An aspartate on a helix, next to a glutamate and a serine in the adjoining loop, marked the site on the target, a DUF4298 domain-containing protein from Oligella. The binder was an antibody Fv, numbered here sequentially along each chain. All structures and binding outcomes below came from computation, not experiment.

Target sequence: MEQQFKHIKQMEHILNQMNELMETLRTTHAQWAEVQADYDALVSYYGSAQWHADNEAYDRGELPKDLPCGVLSEDAVFNLIAEQQAVAVEFVKLGAEILSK

Starting antibody: VH: EVQLVESGGALVQPGRSLRLSCAASGFLVRRRRMHWVRQAPGKGLEWVSGITSDEGKTGYADSVKGRFTISRDNAKNSLYLQVNSLRAEDTALYYCVKMKRELKPGGKLASYFDYWGQGTLVTVSS VL: DIVMTQFPLSLPVTPGEPASISCRSSQSLLGFFGANLLDWYLQKPGQSPQLLIYLASNRFSGVPDRFSGSGSGTDFTLKISRVEAEDVGVYYCMQVYGDPTFGQGTRLEIK

Structure prediction before any mutation:
């Protein structure tokens, strides 16, 4: 490789990395926006009368043994809510940094 | 009815080990965040350790990190604290504590200790 | 570590009079959506601690309305509008912003 043109290859590589990252972010953002209605349903279920009734059924051994029921854990939805809030803040912070240059 | 009953506290020499137990009823320990909080005689409260529901991630106060291990046995609905390399400053009444975590109106996440046991006494004396 | 400092450490009160306990944290306890991650506990003589207030100002179920919490960020106050004999004990603030830490305690006594 010609040493005098090595910087062009380096800049092209950065351009390609940024383009790939921008496409991933657009796709992920669209998926995140689309899932909000389902997320709201999950949050509404958490701590509801139905959520409590399902927990009581679990305590009585009435749930099928193979049924994934992590959603009945107090921490599972709580931690998801906290994680979404934290990730949203990280995006706001990064966006502000980029736009303030 | 929620109950937490601690046991396993004893008088021991420095450097020894104990296993503290907490038998829970009225709820499943696997589905709650559980903690140990201690109180030295005539002193205030000190958080010692916690364990999350499901995954069982653990946390420790710096004063006990590396010496204490929190665990649970879901089949026995019990919480444990293995206390190794005991020192005089570990002398305390050890409480088993249940944490409540919930989403409140306005998006506010709350965490608090809603039930405490009566405690088990560990005395470290030479 | 988040350090919690209570004032006063000893609080003699005449029955029927108000009481006020301050709690200060070494860093802000303010979480998302204005949530102040601070709880208040009472330990009556010979008993285990019991929850009074969570999220700085929310009374726990069964706690009399003479107890109120206020404050934000680093400075918090627990008030008792009219002290009763059953309110005797040690009051602790506790932060849950990180791994829990307690204040030193405030001993409330009837004089």
């Amino acid at each position: 490789m010609e040493q005098q043109f090595k910087h062009i290859k380096q800049m092209e590589h950065i351009l390609n990395q940024m383009n790939e990252l921008m496409e991933t972010l657009r796709t992920t953002h669209a998926q995140w926006a689309e899932v909000q209605a389902d997320y709201d349903a999950l949050v509404s279920y958490y701590g509801s009368a139905q959520w409590h009734a399902d927990n009581e059924a679990y305590d009585r051994g009435e749930l099928p043994k193979d049924l994934p029921c992590g959603v009945l854990s107090e921490d599972a939805v709580f931690n998801l809510i906290a994680e979404q809030q934290a990730v949203a803040v990280e995006f706001v912070k990064l966006g502000a940094e980029i736009l303030s240059k | 009815e929620v109950q937490l009953v601690e046991s396993g506290g004893a008088l021991v020499q420095p450097g020894r080990s104990l296993r503290l137990s907490c038998a829970a009823s009225g709820f499943l320990v696997r589905r709650r965040r559980m903690h140990w909080v201690r109180q030295a005689p005539g002193k205030g409260l000190e958080w010692v350790s916690g364990i999350t529901s499901d995954e069982g991630k653990t946390g420790y106060a710096d004063s006990v990190k590396g010496r204490f291990t929190i665990s649970r046995d879901n089949a026995k609905n019990s919480l444990y604290l293995q206390v190794n390399s005991l020192r005089a400053e570990d002398t305390a009444l050890y409480y088993c504590v249940k944490m409540k975590r919930e989403l409140k109106p306005g998006g506010k996440l709350a965490s608090y200790f809603d039930y405490w046991g009566q405690g088990t006494l560990v005395t470290v004396s030479s | 570590d988040i350090v919690m400092t209570q004032f006063p450490l000893s609080l003699p009160v005449t029955p029927g009079e108000p009481a006020s306990i301050s709690c200060r944290s070494s860093q802000s306890l303010l979480g998302f959506f204005g949530a102040n991650l601070l709880d208040w506990y009472l330990q009556k003589p010979g008993q285990s601690p019991q929850l009074l207030i969570y999220l700085a100002s929310n009374r726990f179920s069964g706690v009399p309305d003479r107890f109120s919490g206020s404050g934000s960020g680093t400075d918090f106050t627990l008030k008792i509008s009219r002290v009763e004999a059953e309110d005797v004990g040690v009051y602790y603030c506790m932060q849950v912003y990180g791994d829990p830490t307690f204040g030193q305690g405030t001993r409330l006594e009837i004089k």

In the starting model, heavy-chain loops surrounded the target's S73, E74 and D75 and extended over its hydrophobic F78, I81 and A82. Each design was compared with the best design so far.

The first design carried heavy-chain D54→Q, replacing an aspartate hydrogen-bonded to the target's S73. The swap was predicted to be neutral. Glutamine only grazed the target's G70 and S73, suggesting that this hydrogen bond contributed little.

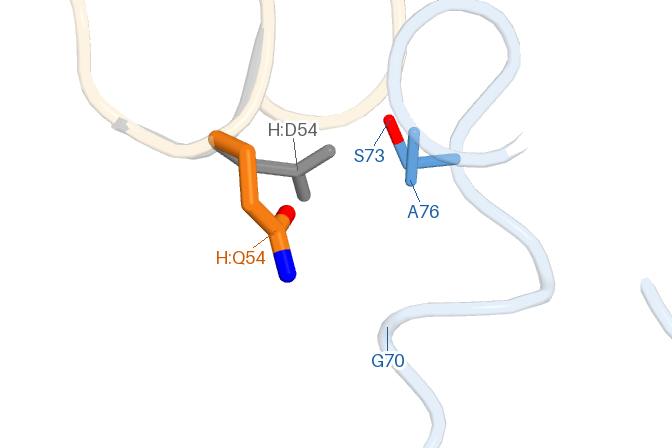
Heavy-chain D54→Q near target G70, S73 and A76, with the old side chain gray, the new one orange and target residues blue. Dashes in these pictures mark polar contacts in a single prediction; a bond that most other predictions lack is treated as absent in the text.

Heavy-chain T52→N + L103→M + L109→M followed. T52 had brushed the target's D75, while L103 lay against its I81 and L109 against its F78, I81 and A82. This design came out behind in the prediction. It could not be placed reliably on the target, so no single swap could be blamed.

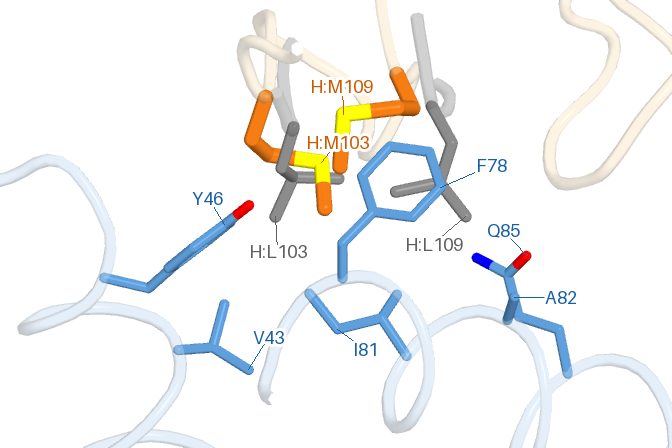
Heavy-chain L109→M and L103→M, overlaid on the earlier pose, near target F78, I81 and A82.

Heavy-chain D54→E + G107→R altered the same aspartate and a glycine whose backbone hydrogen-bonded to the target's Q85. The pair was predicted to strengthen binding and was carried forward. Glutamate rested against the target's S73 and arginine kept the backbone bond, though heavy-chain R31 lost its packing with target N55. A long cationic side chain may have suited this acidic target, but neither swap was tested alone.

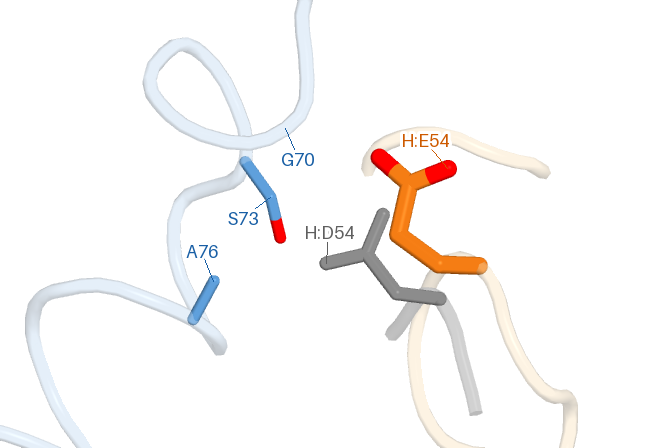
Heavy-chain D54→E beside target G70, S73 and A76.

Three arginines were exchanged in heavy-chain R31→Y + R33→Y + R101→I. R31 had contacted the target's Y58 and L72, R33 and R101 both formed salt bridges with its D75, and R101 also reached its Y46, E74, F78 and N79. The combination was predicted to be severely deleterious. No dependable pose emerged, plausibly because D75 had lost both its charged partners.

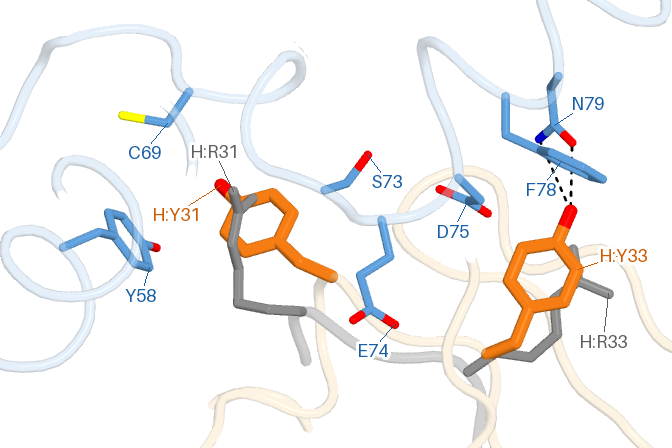
Heavy-chain R31→Y and R33→Y near target Y58, E74 and D75.

Heavy-chain R32→K changed a residue salt-bridged to the target's E74. The prediction found the swap harmless, though no improvement. Lysine preserved the bridge, so either cation appeared adequate here.

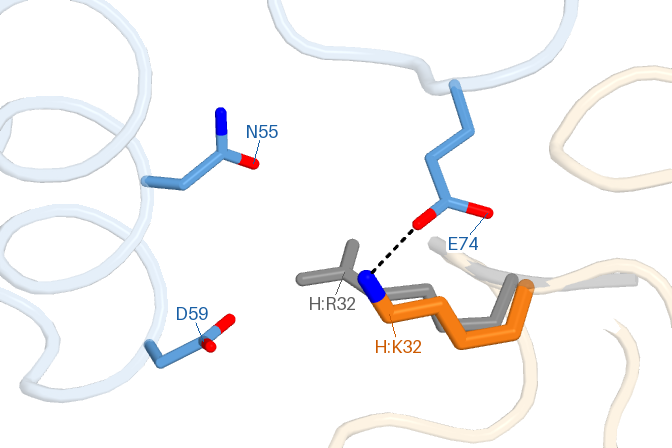
Heavy-chain R32→K with target N55, D59 and E74.

The next design combined heavy-chain S53→T + light-chain V96→N. The serine had hydrogen-bonded to the target's S73 and D75, whereas the valine made no stable target contact. Predicted to be beneficial, this became the best design so far. Threonine retained the bonds, and asparagine stayed out of contact. Threonine's branching may have steadied the loop, but the contacts did not explain the gain.

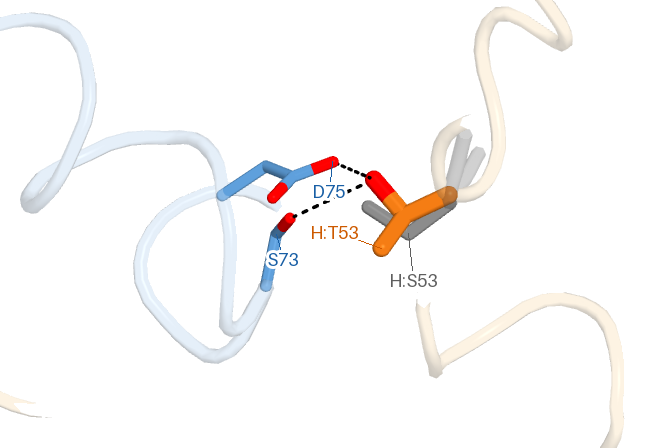
Heavy-chain S53→T with target S73 and D75.

In heavy-chain E54→D + R101→T, the glutamate had been hydrogen-bonded to the target's S73, and the arginine had engaged its E74, D75, F78 and N79. The design fell far behind in the prediction and gave no trustworthy pose. Since the aspartate had been accommodated at the start, losing the arginine's salt bridge and packing was the likelier cause.

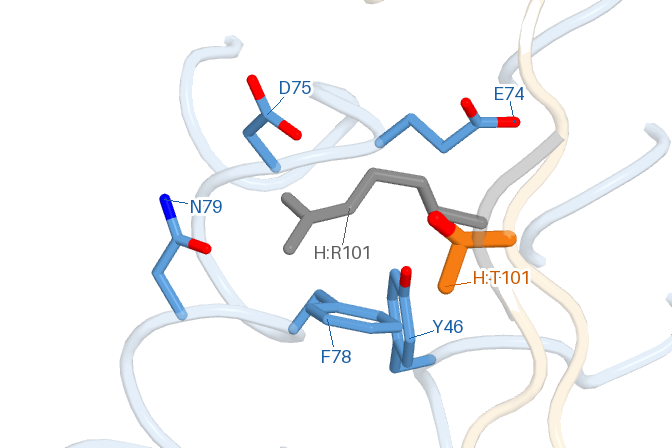
Heavy-chain R101→T, overlaid on the earlier pose, among target E74, D75, F78 and N79.

Heavy-chain R30→W replaced an arginine that lay against the target's Y58 and hydrogen-bonded to it. The swap was predicted to be helpful and was kept. Yet tryptophan scarcely reached Y58, and packing was lost between heavy-chain L28 and that tyrosine and between heavy-chain R101 and target D75. The contacts left the benefit unexplained.

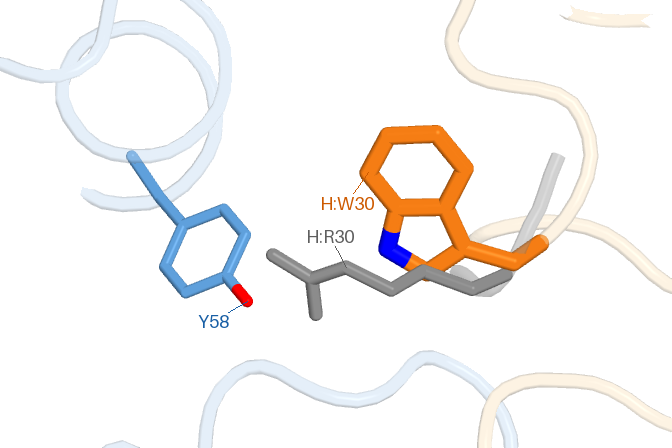
Heavy-chain R30→W beside target Y58.

Heavy-chain V29→I + R32→K + L103→M involved a valine without lasting target contact, the arginine paired with the target's E74, and a leucine touching its Y46 and I81. The trio came out ahead in the prediction and was retained. Isoleucine remained off the interface and lysine kept the bridge. Methionine added contact with the target's V43, as did heavy-chain R107. With the lysine swap previously neutral, broader hydrophobic coverage was a plausible explanation, although the isoleucine could have contributed.

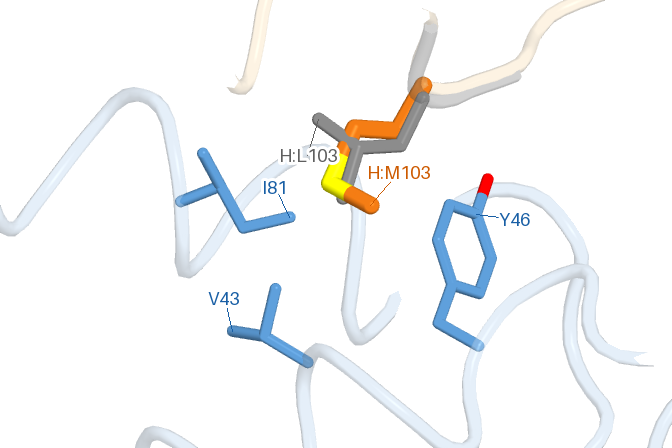
Heavy-chain L103→M against target V43, Y46 and I81.

Two glutamates were replaced in heavy-chain E54→Y + E102→R, the first bonded to the target's S73 and the second skimming its Y46 and F78. Binding was predicted to weaken. Tyrosine touched S73 without a hydrogen bond, and arginine remained peripheral. Despite gains elsewhere, heavy-chain R101 lost packing with target E74, and heavy-chain M103 with target I81. Disturbance of the loop bearing these two residues may have been responsible.

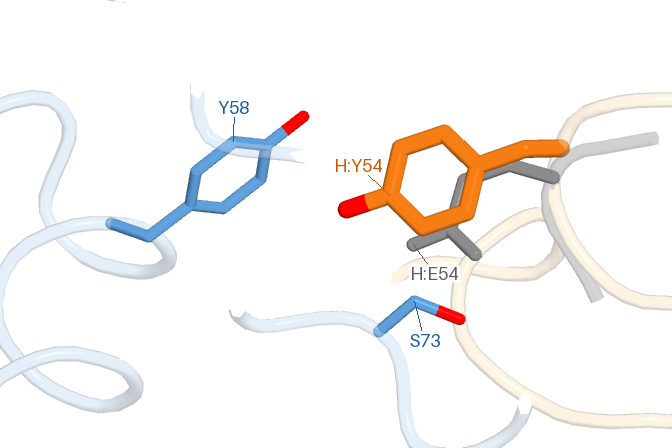
Heavy-chain E54→Y near target Y58 and S73.

Light-chain F32→L exchanged a ring resting on the target's Q85 and A86. The predicted effect was neutral, and the swap was not adopted. Leucine settled against the target's A82 and Q85, suggesting that this edge did not require an aromatic group.

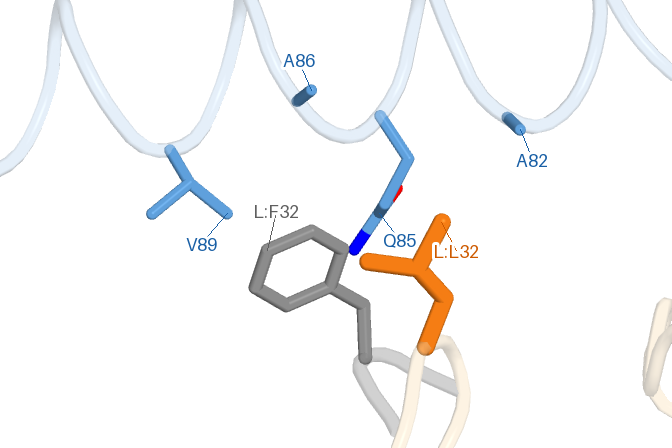
Light-chain F32→L near target A82, Q85, A86 and V89.

Heavy-chain R33→K altered one of the salt-bridge partners of the target's D75. This swap was predicted to be harmful. Lysine held no persistent target contact, so charge alone seemed insufficient. Arginine's longer reach and flat guanidinium group, which can donate two hydrogen bonds to a carboxylate, probably mattered.

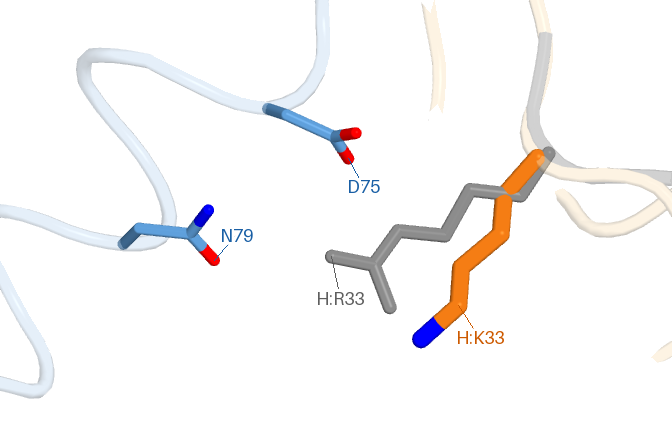
Heavy-chain R33→K with target D75 and N79.

Heavy-chain K100→Y + L109→I + light-chain F32→L came next. The lysine had grazed the target's E74, the leucine covered its F78, I81 and A82, and the phenylalanine met its Q85 and A86. The prediction placed this design far behind. Tyrosine only brushed the target's H52, isoleucine retained just F78, and the new light-chain leucine touched I81, A82 and Q85. Heavy-chain R101 also lost its hydrogen bonds to target E74 and N79. As the light-chain swap had been neutral alone, the heavy-chain pair probably unsettled the central contacts.

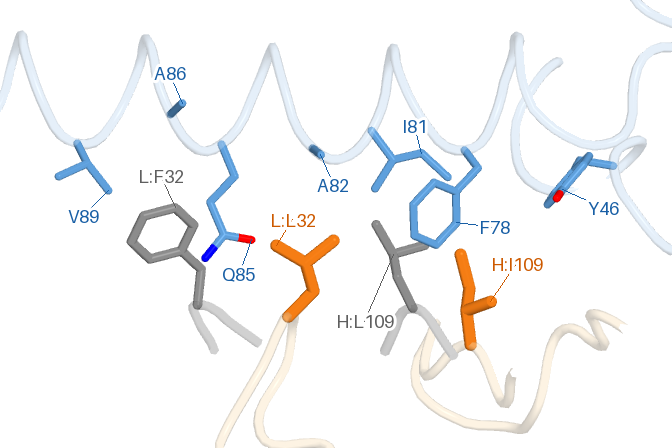
Light-chain F32→L and heavy-chain L109→I along target F78, I81, A82 and Q85.

Heavy-chain T53→Y replaced the threonine hydrogen-bonded to the target's S73 and D75. It was predicted to weaken binding greatly. Tyrosine merely leaned on S73, with all of the threonine's hydrogen bonds gone. The ring was probably too large for a space that accommodated serine and threonine.

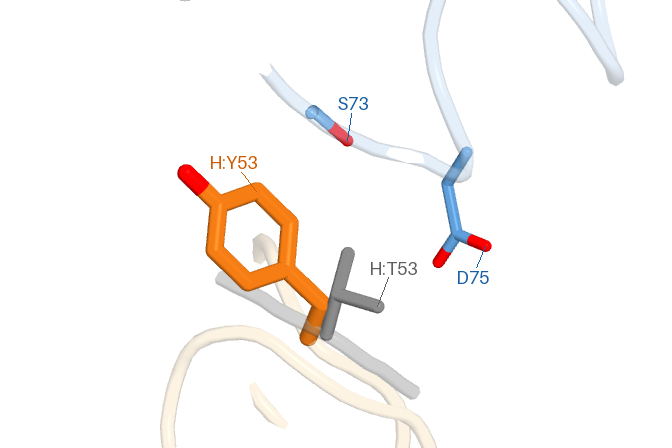
Heavy-chain T53→Y with target S73 and D75.

Heavy-chain T53→S + E102→H + R107→G changed that threonine, the glutamate near the target's Y46 and F78, and an arginine that by now bridged to its D40 and touched its V43. Together they were predicted to be strongly deleterious. Serine held the target's D75 but not S73, histidine stayed marginal, and glycine had no stable contact. Losing the arginine's interactions was a likely contributor, though it was not isolated.

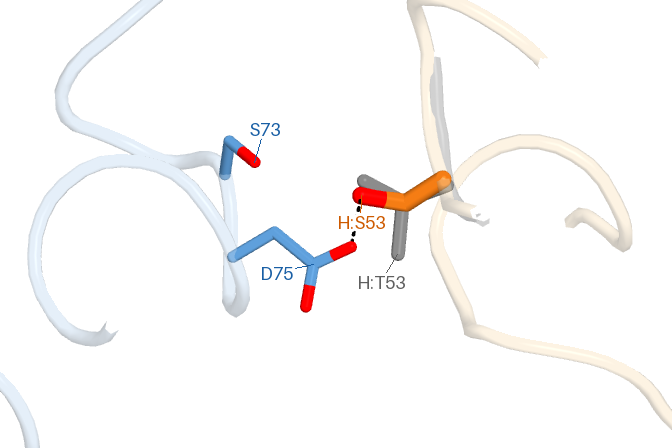
Heavy-chain T53→S with target S73 and D75.

In heavy-chain E54→K + light-chain F33→Y, the glutamate had been bonded to the target's S73 and the phenylalanine had lain against its I81 and Q85. The pair came out behind in the prediction. Tyrosine gained a hydrogen bond to Q85 but left I81. Lysine made no steady contact, and neighbouring heavy-chain T53 lost its bond to S73. Either loss could have outweighed the new interactions.

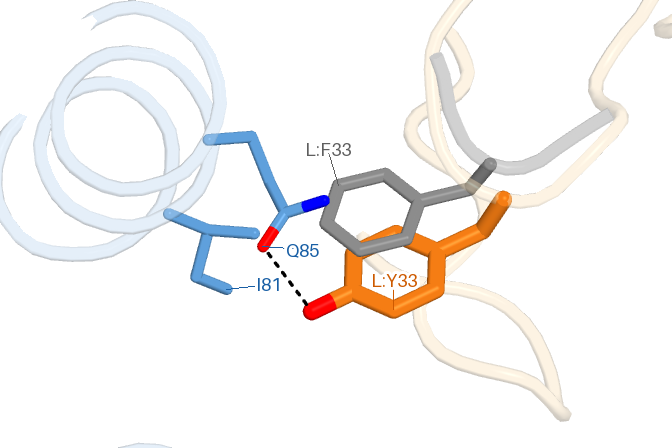
Light-chain F33→Y with target I81 and Q85.

Heavy-chain L109→Y replaced the leucine seated on the target's F78, I81 and A82. The swap was predicted to be very harmful. Tyrosine traded A82 for the target's Y46, while heavy-chain R101 lost its hold on target E74 and heavy-chain R33 its packing against target D75. The larger ring apparently shifted the neighbouring polar network.

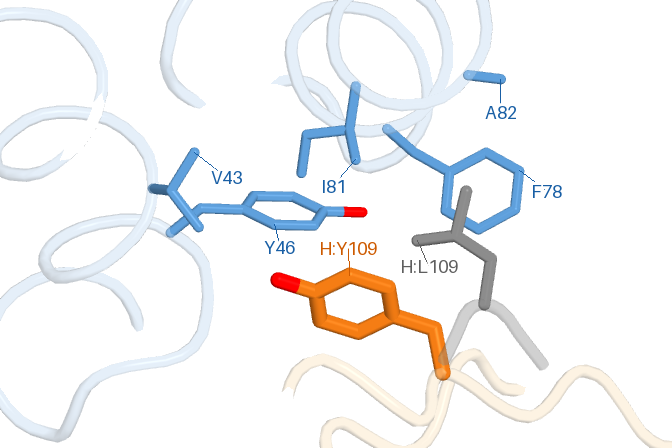
Heavy-chain L109→Y near target Y46, F78, I81 and A82.

The best design overall carried heavy-chain V29→I + R30→W + R32→K + S53→T + D54→E + L103→M + G107→R + light-chain V96→N. It came out far ahead of the start in the prediction, with a confidently modelled interface.

Final antibody: VH: EVQLVESGGALVQPGRSLRLSCAASGFLIWRKRMHWVRQAPGKGLEWVSGITTEEGKTGYADSVKGRFTISRDNAKNSLYLQVNSLRAEDTALYYCVKMKREMKPGRKLASYFDYWGQGTLVTVSS VL: DIVMTQFPLSLPVTPGEPASISCRSSQSLLGFFGANLLDWYLQKPGQSPQLLIYLASNRFSGVPDRFSGSGSGTDFTLKISRVEAEDVGVYYCMQNYGDPTFGQGTRLEIK

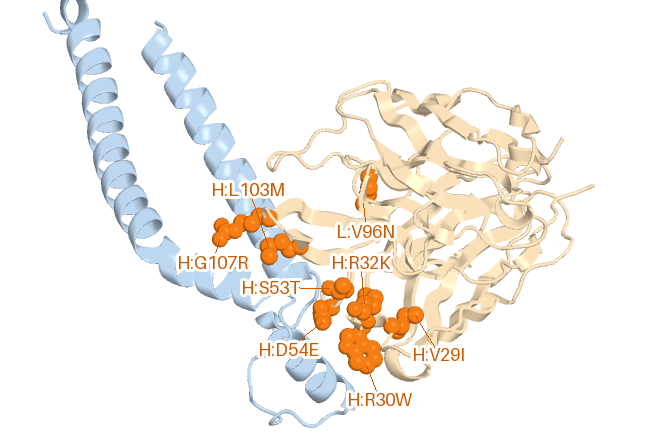
The final complex, with the target pale blue, the antibody pale orange and side chains differing from the start as orange spheres.

The predictions favored a binder that surrounded the target's D75 with arginines at heavy-chain 33 and 101 and a small hydroxyl residue at heavy-chain 53. The target's E74 accepted lysine or arginine at heavy-chain 32. Its hydrophobic patch, from V43 and Y46 to F78, I81 and A82, suited leucine at heavy-chain 109 and probably methionine at heavy-chain 103, with arginine at heavy-chain 107 reaching target D40. At the margins, tryptophan was preferred to arginine at heavy-chain 30, and either phenylalanine or leucine served at light-chain 32. The predictions argued against replacing the arginines at target D75, even with lysine at heavy-chain 33, and against tyrosine at heavy-chain 53 or 109.